# Fitting a nanobody to a CBS domain-containing protein

A phenylalanine on a β-strand marks this binding site, with leucine, valine and isoleucine side chains around it. It belongs to a CBS domain-containing protein from Actinomadura, and the sequence used here may be just one domain.

Target: MAGSGFLVGPDGVRVEPVELQPVDVAYARRRHRDAKPGDVFFLVTRHGRLLGYCRDIEEVAELVDLRLLHGPDDAAESGGAAG

Starting nanobody: QLQLQESGPGLVKPSETLSLTCTVSGGSVSSGYYFWGWIRQPPGKGLEWIGDIFSAVSWNYNPSLENRVTISVDTSKNQFSLKLSSVTAADTAVYYCARSKISPERWLYNDVRGQGTLVTVSS

A model of the two together, with the target as the first chain:
Amino acid sequence: MAGSGFLVGPDGVRVEPVELQPVDVAYARRRHRDAKPGDVFFLVTRHGRLLGYCRDIEEVAELVDLRLLHGPDDAAESGGAAG
Amino acid sequence: QLQLQESGPGLVKPSETLSLTCTVSGGSVSSGYYFWGWIRQPPGKGLEWIGDIFSAVSWNYNPSLENRVTISVDTSKNQFSLKLSSVTAADTAVYYCARSKISPERWLYNDVRGQGTLVTVSS
Repeated sequence: MAGSGFLVGPDGVRVEPVELQPVDVAYARRRHRDAKPGDVFFLVTRHGRLLGYCRDIEEVAELVDLRLLHGPDDAAESGGAAG
Repeated sequence: QLQLQESGPGLVKPSETLSLTCTVSGGSVSSGYYFWGWIRQPPGKGLEWIGDIFSAVSWNYNPSLENRVTISVDTSKNQFSLKLSSVTAADTAVYYCARSKISPERWLYNDVRGQGTLVTVSS
């Protein structure tokens, strides 16, 4: 209810919702053959590098440790570029 | 089937602390896939999000309330709690505890909500 957001973790991890653009679809289809433009996925990155496109939180858990994720906050004060 | 049940005093005096507990059954409050939180509905108004926690280590509070709100977890009792300090009549509302799922399309939405408990702030 607090609107949309993203999750951050250690080592520059970021999890955010993205609406697939045509350029993204080829990457998402590597794991999800039925992906199409306009679909919304979790985009998981580490230091800006793609870890994967995920359909749900369980897939995110395969890539990163969910216990280390948190919502965006003022904690970005020391590492703000990552967050 | 996961169920949530609110408990706590129905009457609180102005300036005191409103304290509620949510008991989780049919699942674990320690689950890493869910947010656990509180919402309220003042008389004649819509639902207002209070705050939630994720993985027991991440908190998000409504900015208008964050100076007065603490949400905590007791994993041994499978419960989570709300404390709202310095209450006034404006805090009179039906309070609900809720579990929220996260998805890329909707981000956060309540997938389980308790029955609600009325808390009246009055002298």

Every structure and effect described here is a computed prediction, and none rests on a binding measurement.

At the start, the binder's CDR3 loop covers that phenylalanine, target F42, while CDR1 and CDR2 meet nearby helices. All substitutions are in the binder, and each variant is compared with the parent sequence, meaning the best design so far.

## 1. F35Q+S103D

Problem: Binder F35 in CDR1 grazes target L7, and binder S103 in CDR3 grazes target F42. What does F35Q+S103D do?

Solution: The pair is predicted to be strongly deleterious, and no reliable binding pose emerges. Losing a ring or adding charge beside nonpolar residues could each be responsible.

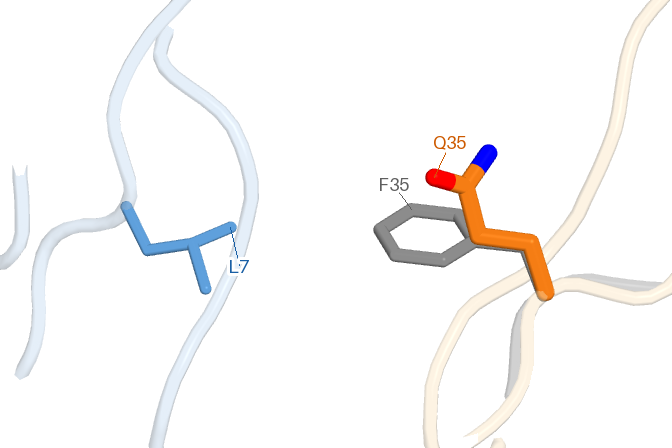
F35Q near target L7, with the old side chain gray, the new one orange and the target blue. Here and below, any dashes link polar atoms that lie close in one sampled model; the description keeps to bonds found in a majority of the models.

## 2. E105V

Problem: In CDR3, binder E105 rests against target V40. How does E105V fare?

Solution: Predicted binding is weaker. Valine still meets target V40, so the contacts do not explain the loss.

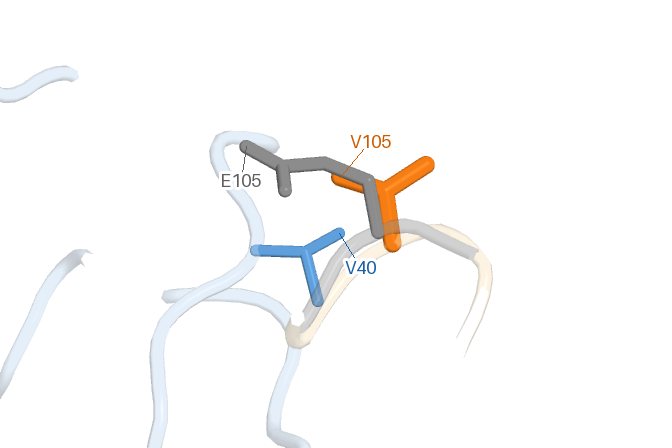
E105V beside target V40.

## 3. I102L+P104L

Problem: Binder I102 touches target F42 and I57, while its CDR3 neighbour P104 sits against target V40, F41, F42 and R55. What follows from I102L+P104L?

Solution: Predicted binding is far weaker, with no dependable pose. Both positions stay hydrophobic, suggesting that shape matters at one or both.

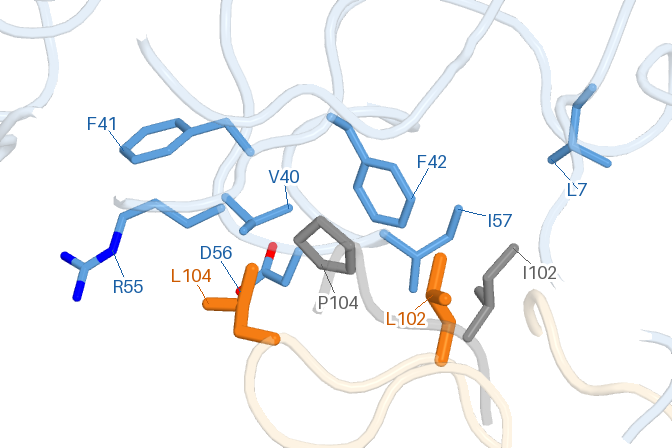
I102L+P104L with target V40, F41, F42, R55 and I57.

## 4. N60M+P104H

Problem: Binder N60 in CDR2 has no lasting target contact, whereas P104 lies on the strand carrying target F42. What about N60M+P104H?

Solution: This variant is predicted to be strongly deleterious and cannot be placed with confidence. Histidine may fit the strand poorly, though its effect is not isolated.

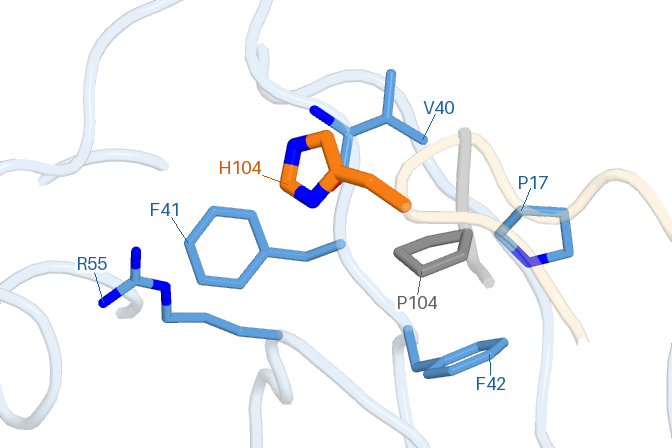
P104H with target V40, F41, F42 and R55.

## 5. P104V

Problem: What happens when P104V alone replaces the proline lying on target V40 to F42?

Solution: Predicted binding is much weaker, and the pose is uncertain. Even a similarly sized nonpolar residue cannot stand in, so proline's ring probably shapes the loop as well as fitting the surface.

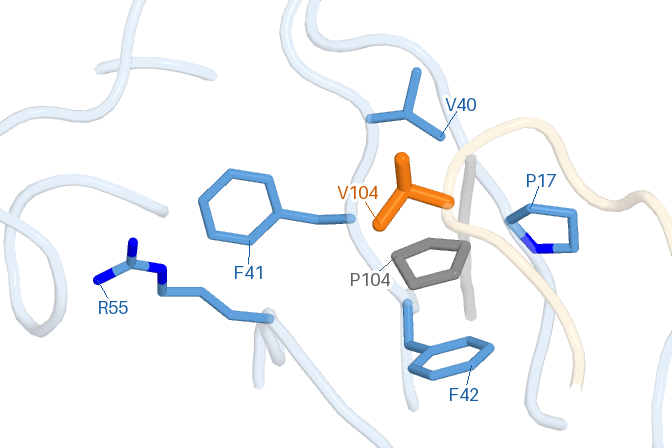
P104V with target V40, F41, F42 and R55.

## 6. I102L+P104G

Problem: Binder I102 and P104 both touch target F42. How does I102L+P104G compare?

Solution: It is predicted to be highly deleterious, leaving no trustworthy pose. Glycine removes packing surface and loosens the backbone, although leucine may share the blame.

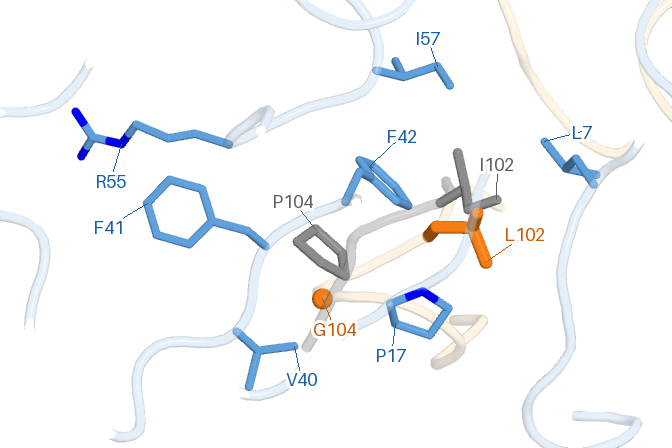
I102L+P104G with target V40, F42, R55 and I57.

## 7. L108H

Problem: Binder L108 in CDR3 just brushes target M1. Does L108H make a difference?

Solution: Predicted binding is weaker, with no clear placement. So light a contact hardly explains this, and leucine may instead support its own loop.

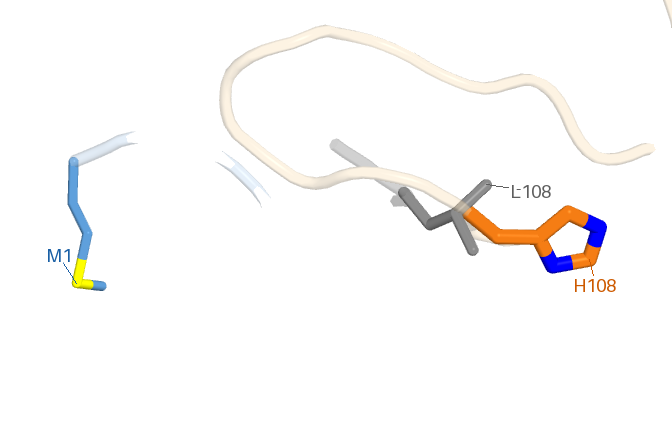
L108H near target M1.

## 8. S55A+N110I

Problem: Binder S55 in CDR2 leans on target R67, and binder N110 in CDR3 makes no consistent contact. What does S55A+N110I bring?

Solution: The pair is predicted to be beneficial, and both substitutions enter the parent sequence. In a shifted pose, binder A55 meets target L66 and R67, and binder V57 also reaches that arginine. Alanine may suit the nonpolar leucine better than serine does, but binder I110, still without steady contact, could help indirectly.

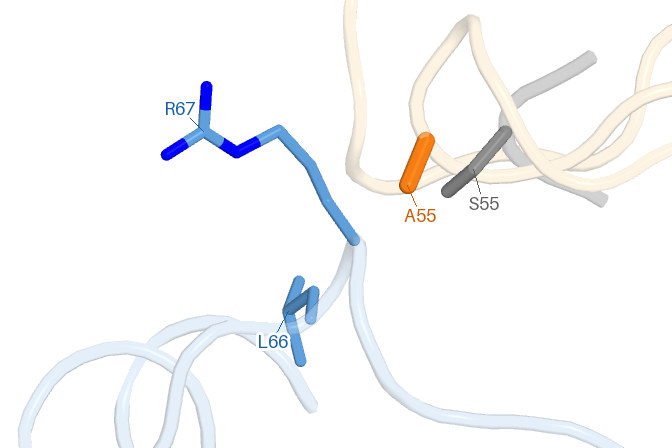
S55A beside target L66 and R67.

## 9. S103V

Problem: Binder S103 only skims target F42. What is the effect of S103V?

Solution: Predicted binding is far weaker, and no convincing pose remains. The loop may need serine's hydroxyl, which valine lacks.

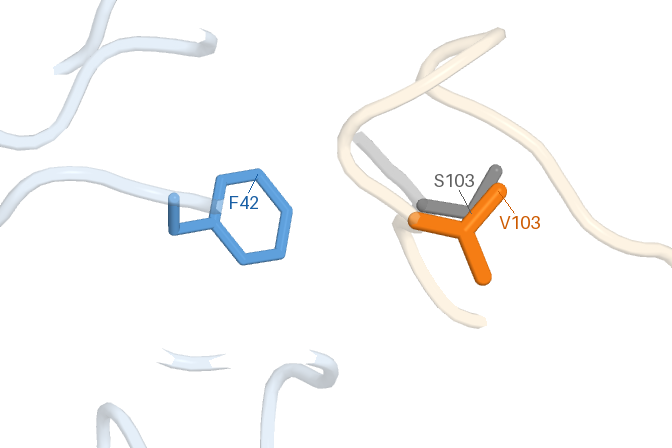
S103V near target F42.

## 10. N60Y

Problem: Binder N60 has no regular partner on the target. Does N60Y matter?

Solution: Predicted binding is stronger, so N60Y joins the parent sequence. The tyrosine makes no steady contact either, but the pose moves: binder W59 gains target L69 and H70, while binder V57 leaves target R67. The benefit therefore seems indirect.

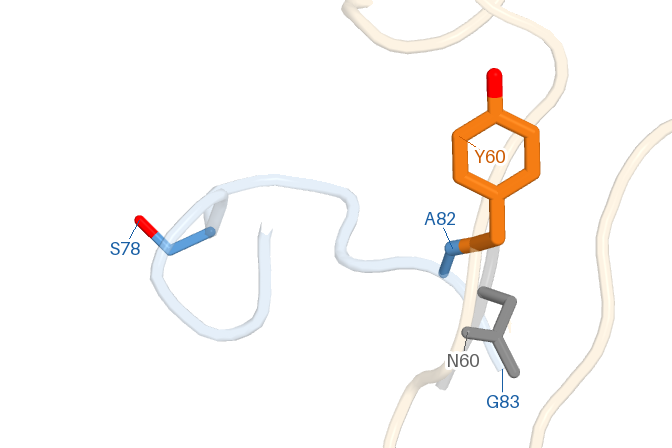
N60Y with target S78, A82 and G83.

## 11. W59F+S103I

Problem: Binder W59 in CDR2 now lies across target L7, L69, H70 and G71, and binder S103 grazes target F42. How does W59F+S103I fare?

Solution: The combination is predicted to be strongly deleterious, with no reliable pose. A smaller ring may cover less surface, and isoleucine removes the hydroxyl at 103. The two effects cannot be separated.

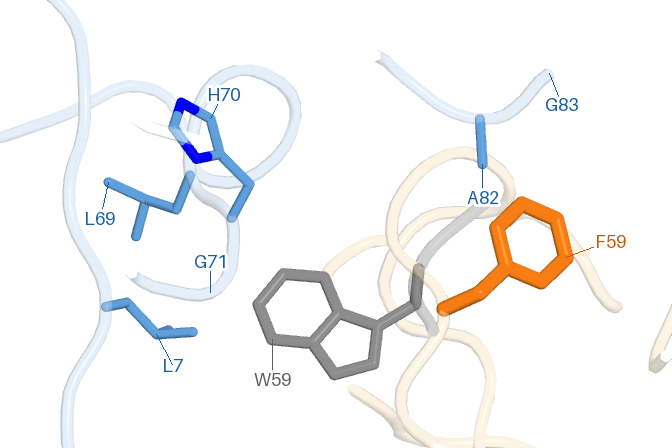
W59F with target L7, L69, H70 and G71.

## 12. S58R

Problem: Binder S58 in CDR2 lacks a persistent target contact. What does S58R do?

Solution: It is predicted to be deleterious. Arginine finds no lasting partner either, leaving the cause unclear.

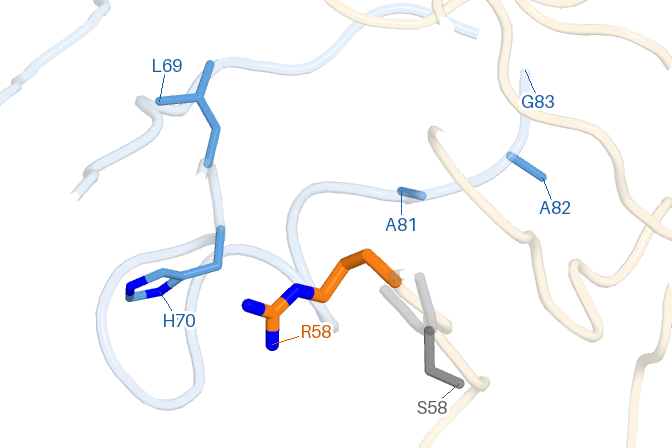
S58R with target L69, H70 and A81 to G83.

## 13. W59I+W107Y

Problem: Binder W59 covers target L7 and L69 to G71, while binder W107 in CDR3 spans target G5, F6, L7, P17 and F42. What comes of W59I+W107Y?

Solution: Predicted binding is much weaker, and the placement is unresolved. Tryptophan's broad face is probably hard to replace at one or both sites.

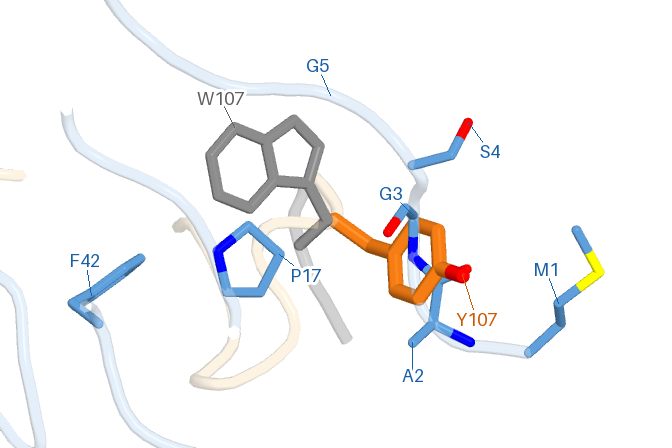
W107Y with target G5, P17 and F42.

## 14. D52L+Y60L

Problem: Neither D52 nor Y60 in the binder's CDR2 steadily touches the target. How does D52L+Y60L compare?

Solution: Predicted binding is weaker. Neither leucine engages the target, although the pose shifts and binder W59 gains a hydrogen bond to the backbone of target L69. The replaced residues may help organize CDR2.

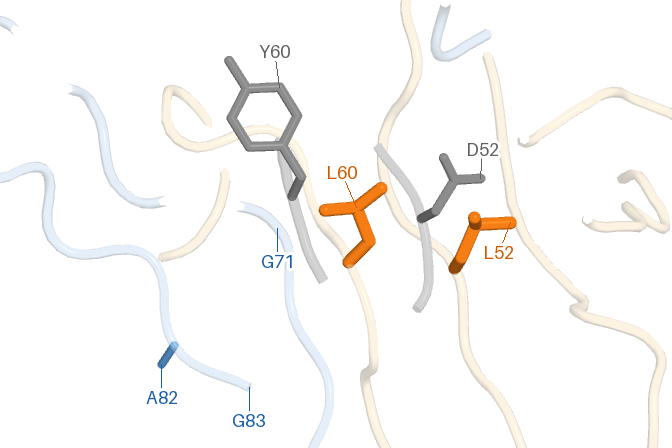
D52L+Y60L with target G71, A82 and G83.

## 15. Y61W+P104L

Problem: Binder Y61 in CDR2 has no stable contact, while P104 nestles against target V40 to F42 and R55. What about Y61W+P104L?

Solution: The pair is predicted to be highly deleterious, without a dependable pose. Loss of proline is the likelier cause, given the result for P104V.

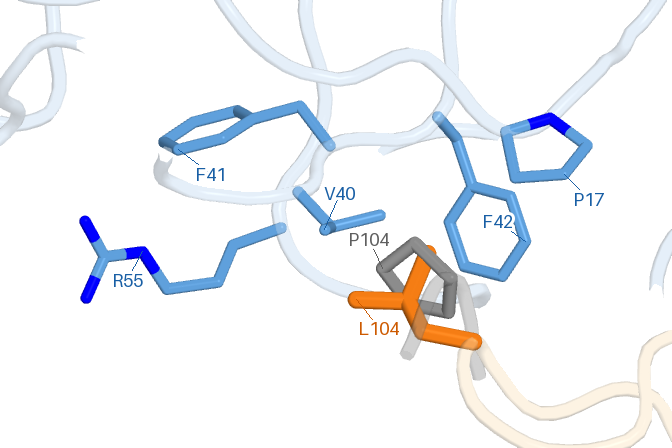
P104L with target V40, F41, F42 and R55.

## 16. W59P+E105T

Problem: Binder W59 rests on target L7 and L69 to G71, and binder E105 now only brushes target V40. What does W59P+E105T change?

Solution: Predicted binding is weaker. Proline loses the tryptophan's contacts, while threonine settles against target V40. As the pose moves, binder V57 reaches target R67, and binder S58 hydrogen-bonds to the backbone of target L69. These gains apparently cannot offset what is lost.

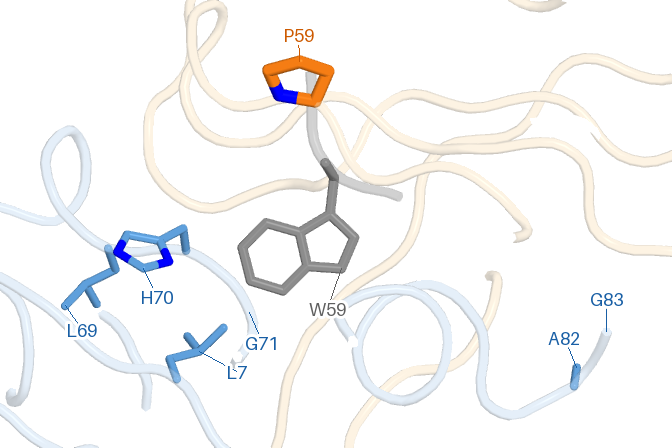
W59P with target L7, L69, H70 and G71.

## 17. S103T

Problem: Binder S103 still makes glancing contact with target F42. What is the effect of S103T?

Solution: It is predicted to be beneficial and is carried forward. The contact stays light, so it does not explain the gain. Threonine resembles valine in shape but keeps a hydroxyl, suggesting that this group matters, perhaps within the loop.

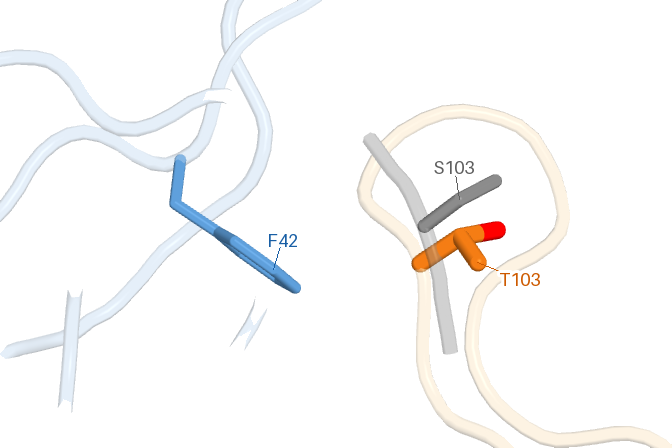
S103T near target F42.

## What the target wants

The best design carries S55A+N60Y+S103T+N110I. Its predicted binding is far stronger than that of the starting nanobody, with moderate confidence in the modelled interface.

Final nanobody: QLQLQESGPGLVKPSETLSLTCTVSGGSVSSGYYFWGWIRQPPGKGLEWIGDIFAAVSWYYNPSLENRVTISVDTSKNQFSLKLSSVTAADTAVYYCARSKITPERWLYIDVRGQGTLVTVSS

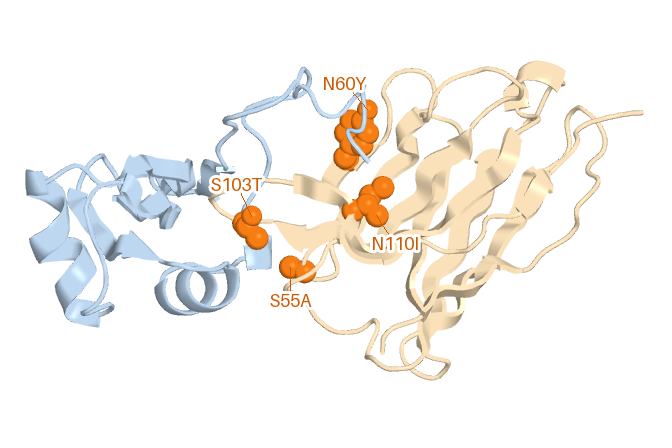
The final complex, with the target pale blue, the binder pale orange and side chains that differ from the start as orange spheres.

The predictions favor a closely shaped, largely nonpolar surface. Binder I102, P104 and W107 surround target F42, and binder W59 covers target L7 and the L69 to G71 loop. Evidence is clearest for the proline, since the others change only in pairs. Against the target's helices sit binder Y33 and F54, both aromatic and untested, and the small A55, whose predicted benefit comes jointly with I110.

Around this core, the predictions favor threonine at binder position 103 and tyrosine at 60, along with keeping S58, E105 and L108. They argue against replacing P104, removing the hydroxyl at 103 and, less certainly, shrinking W59 or W107.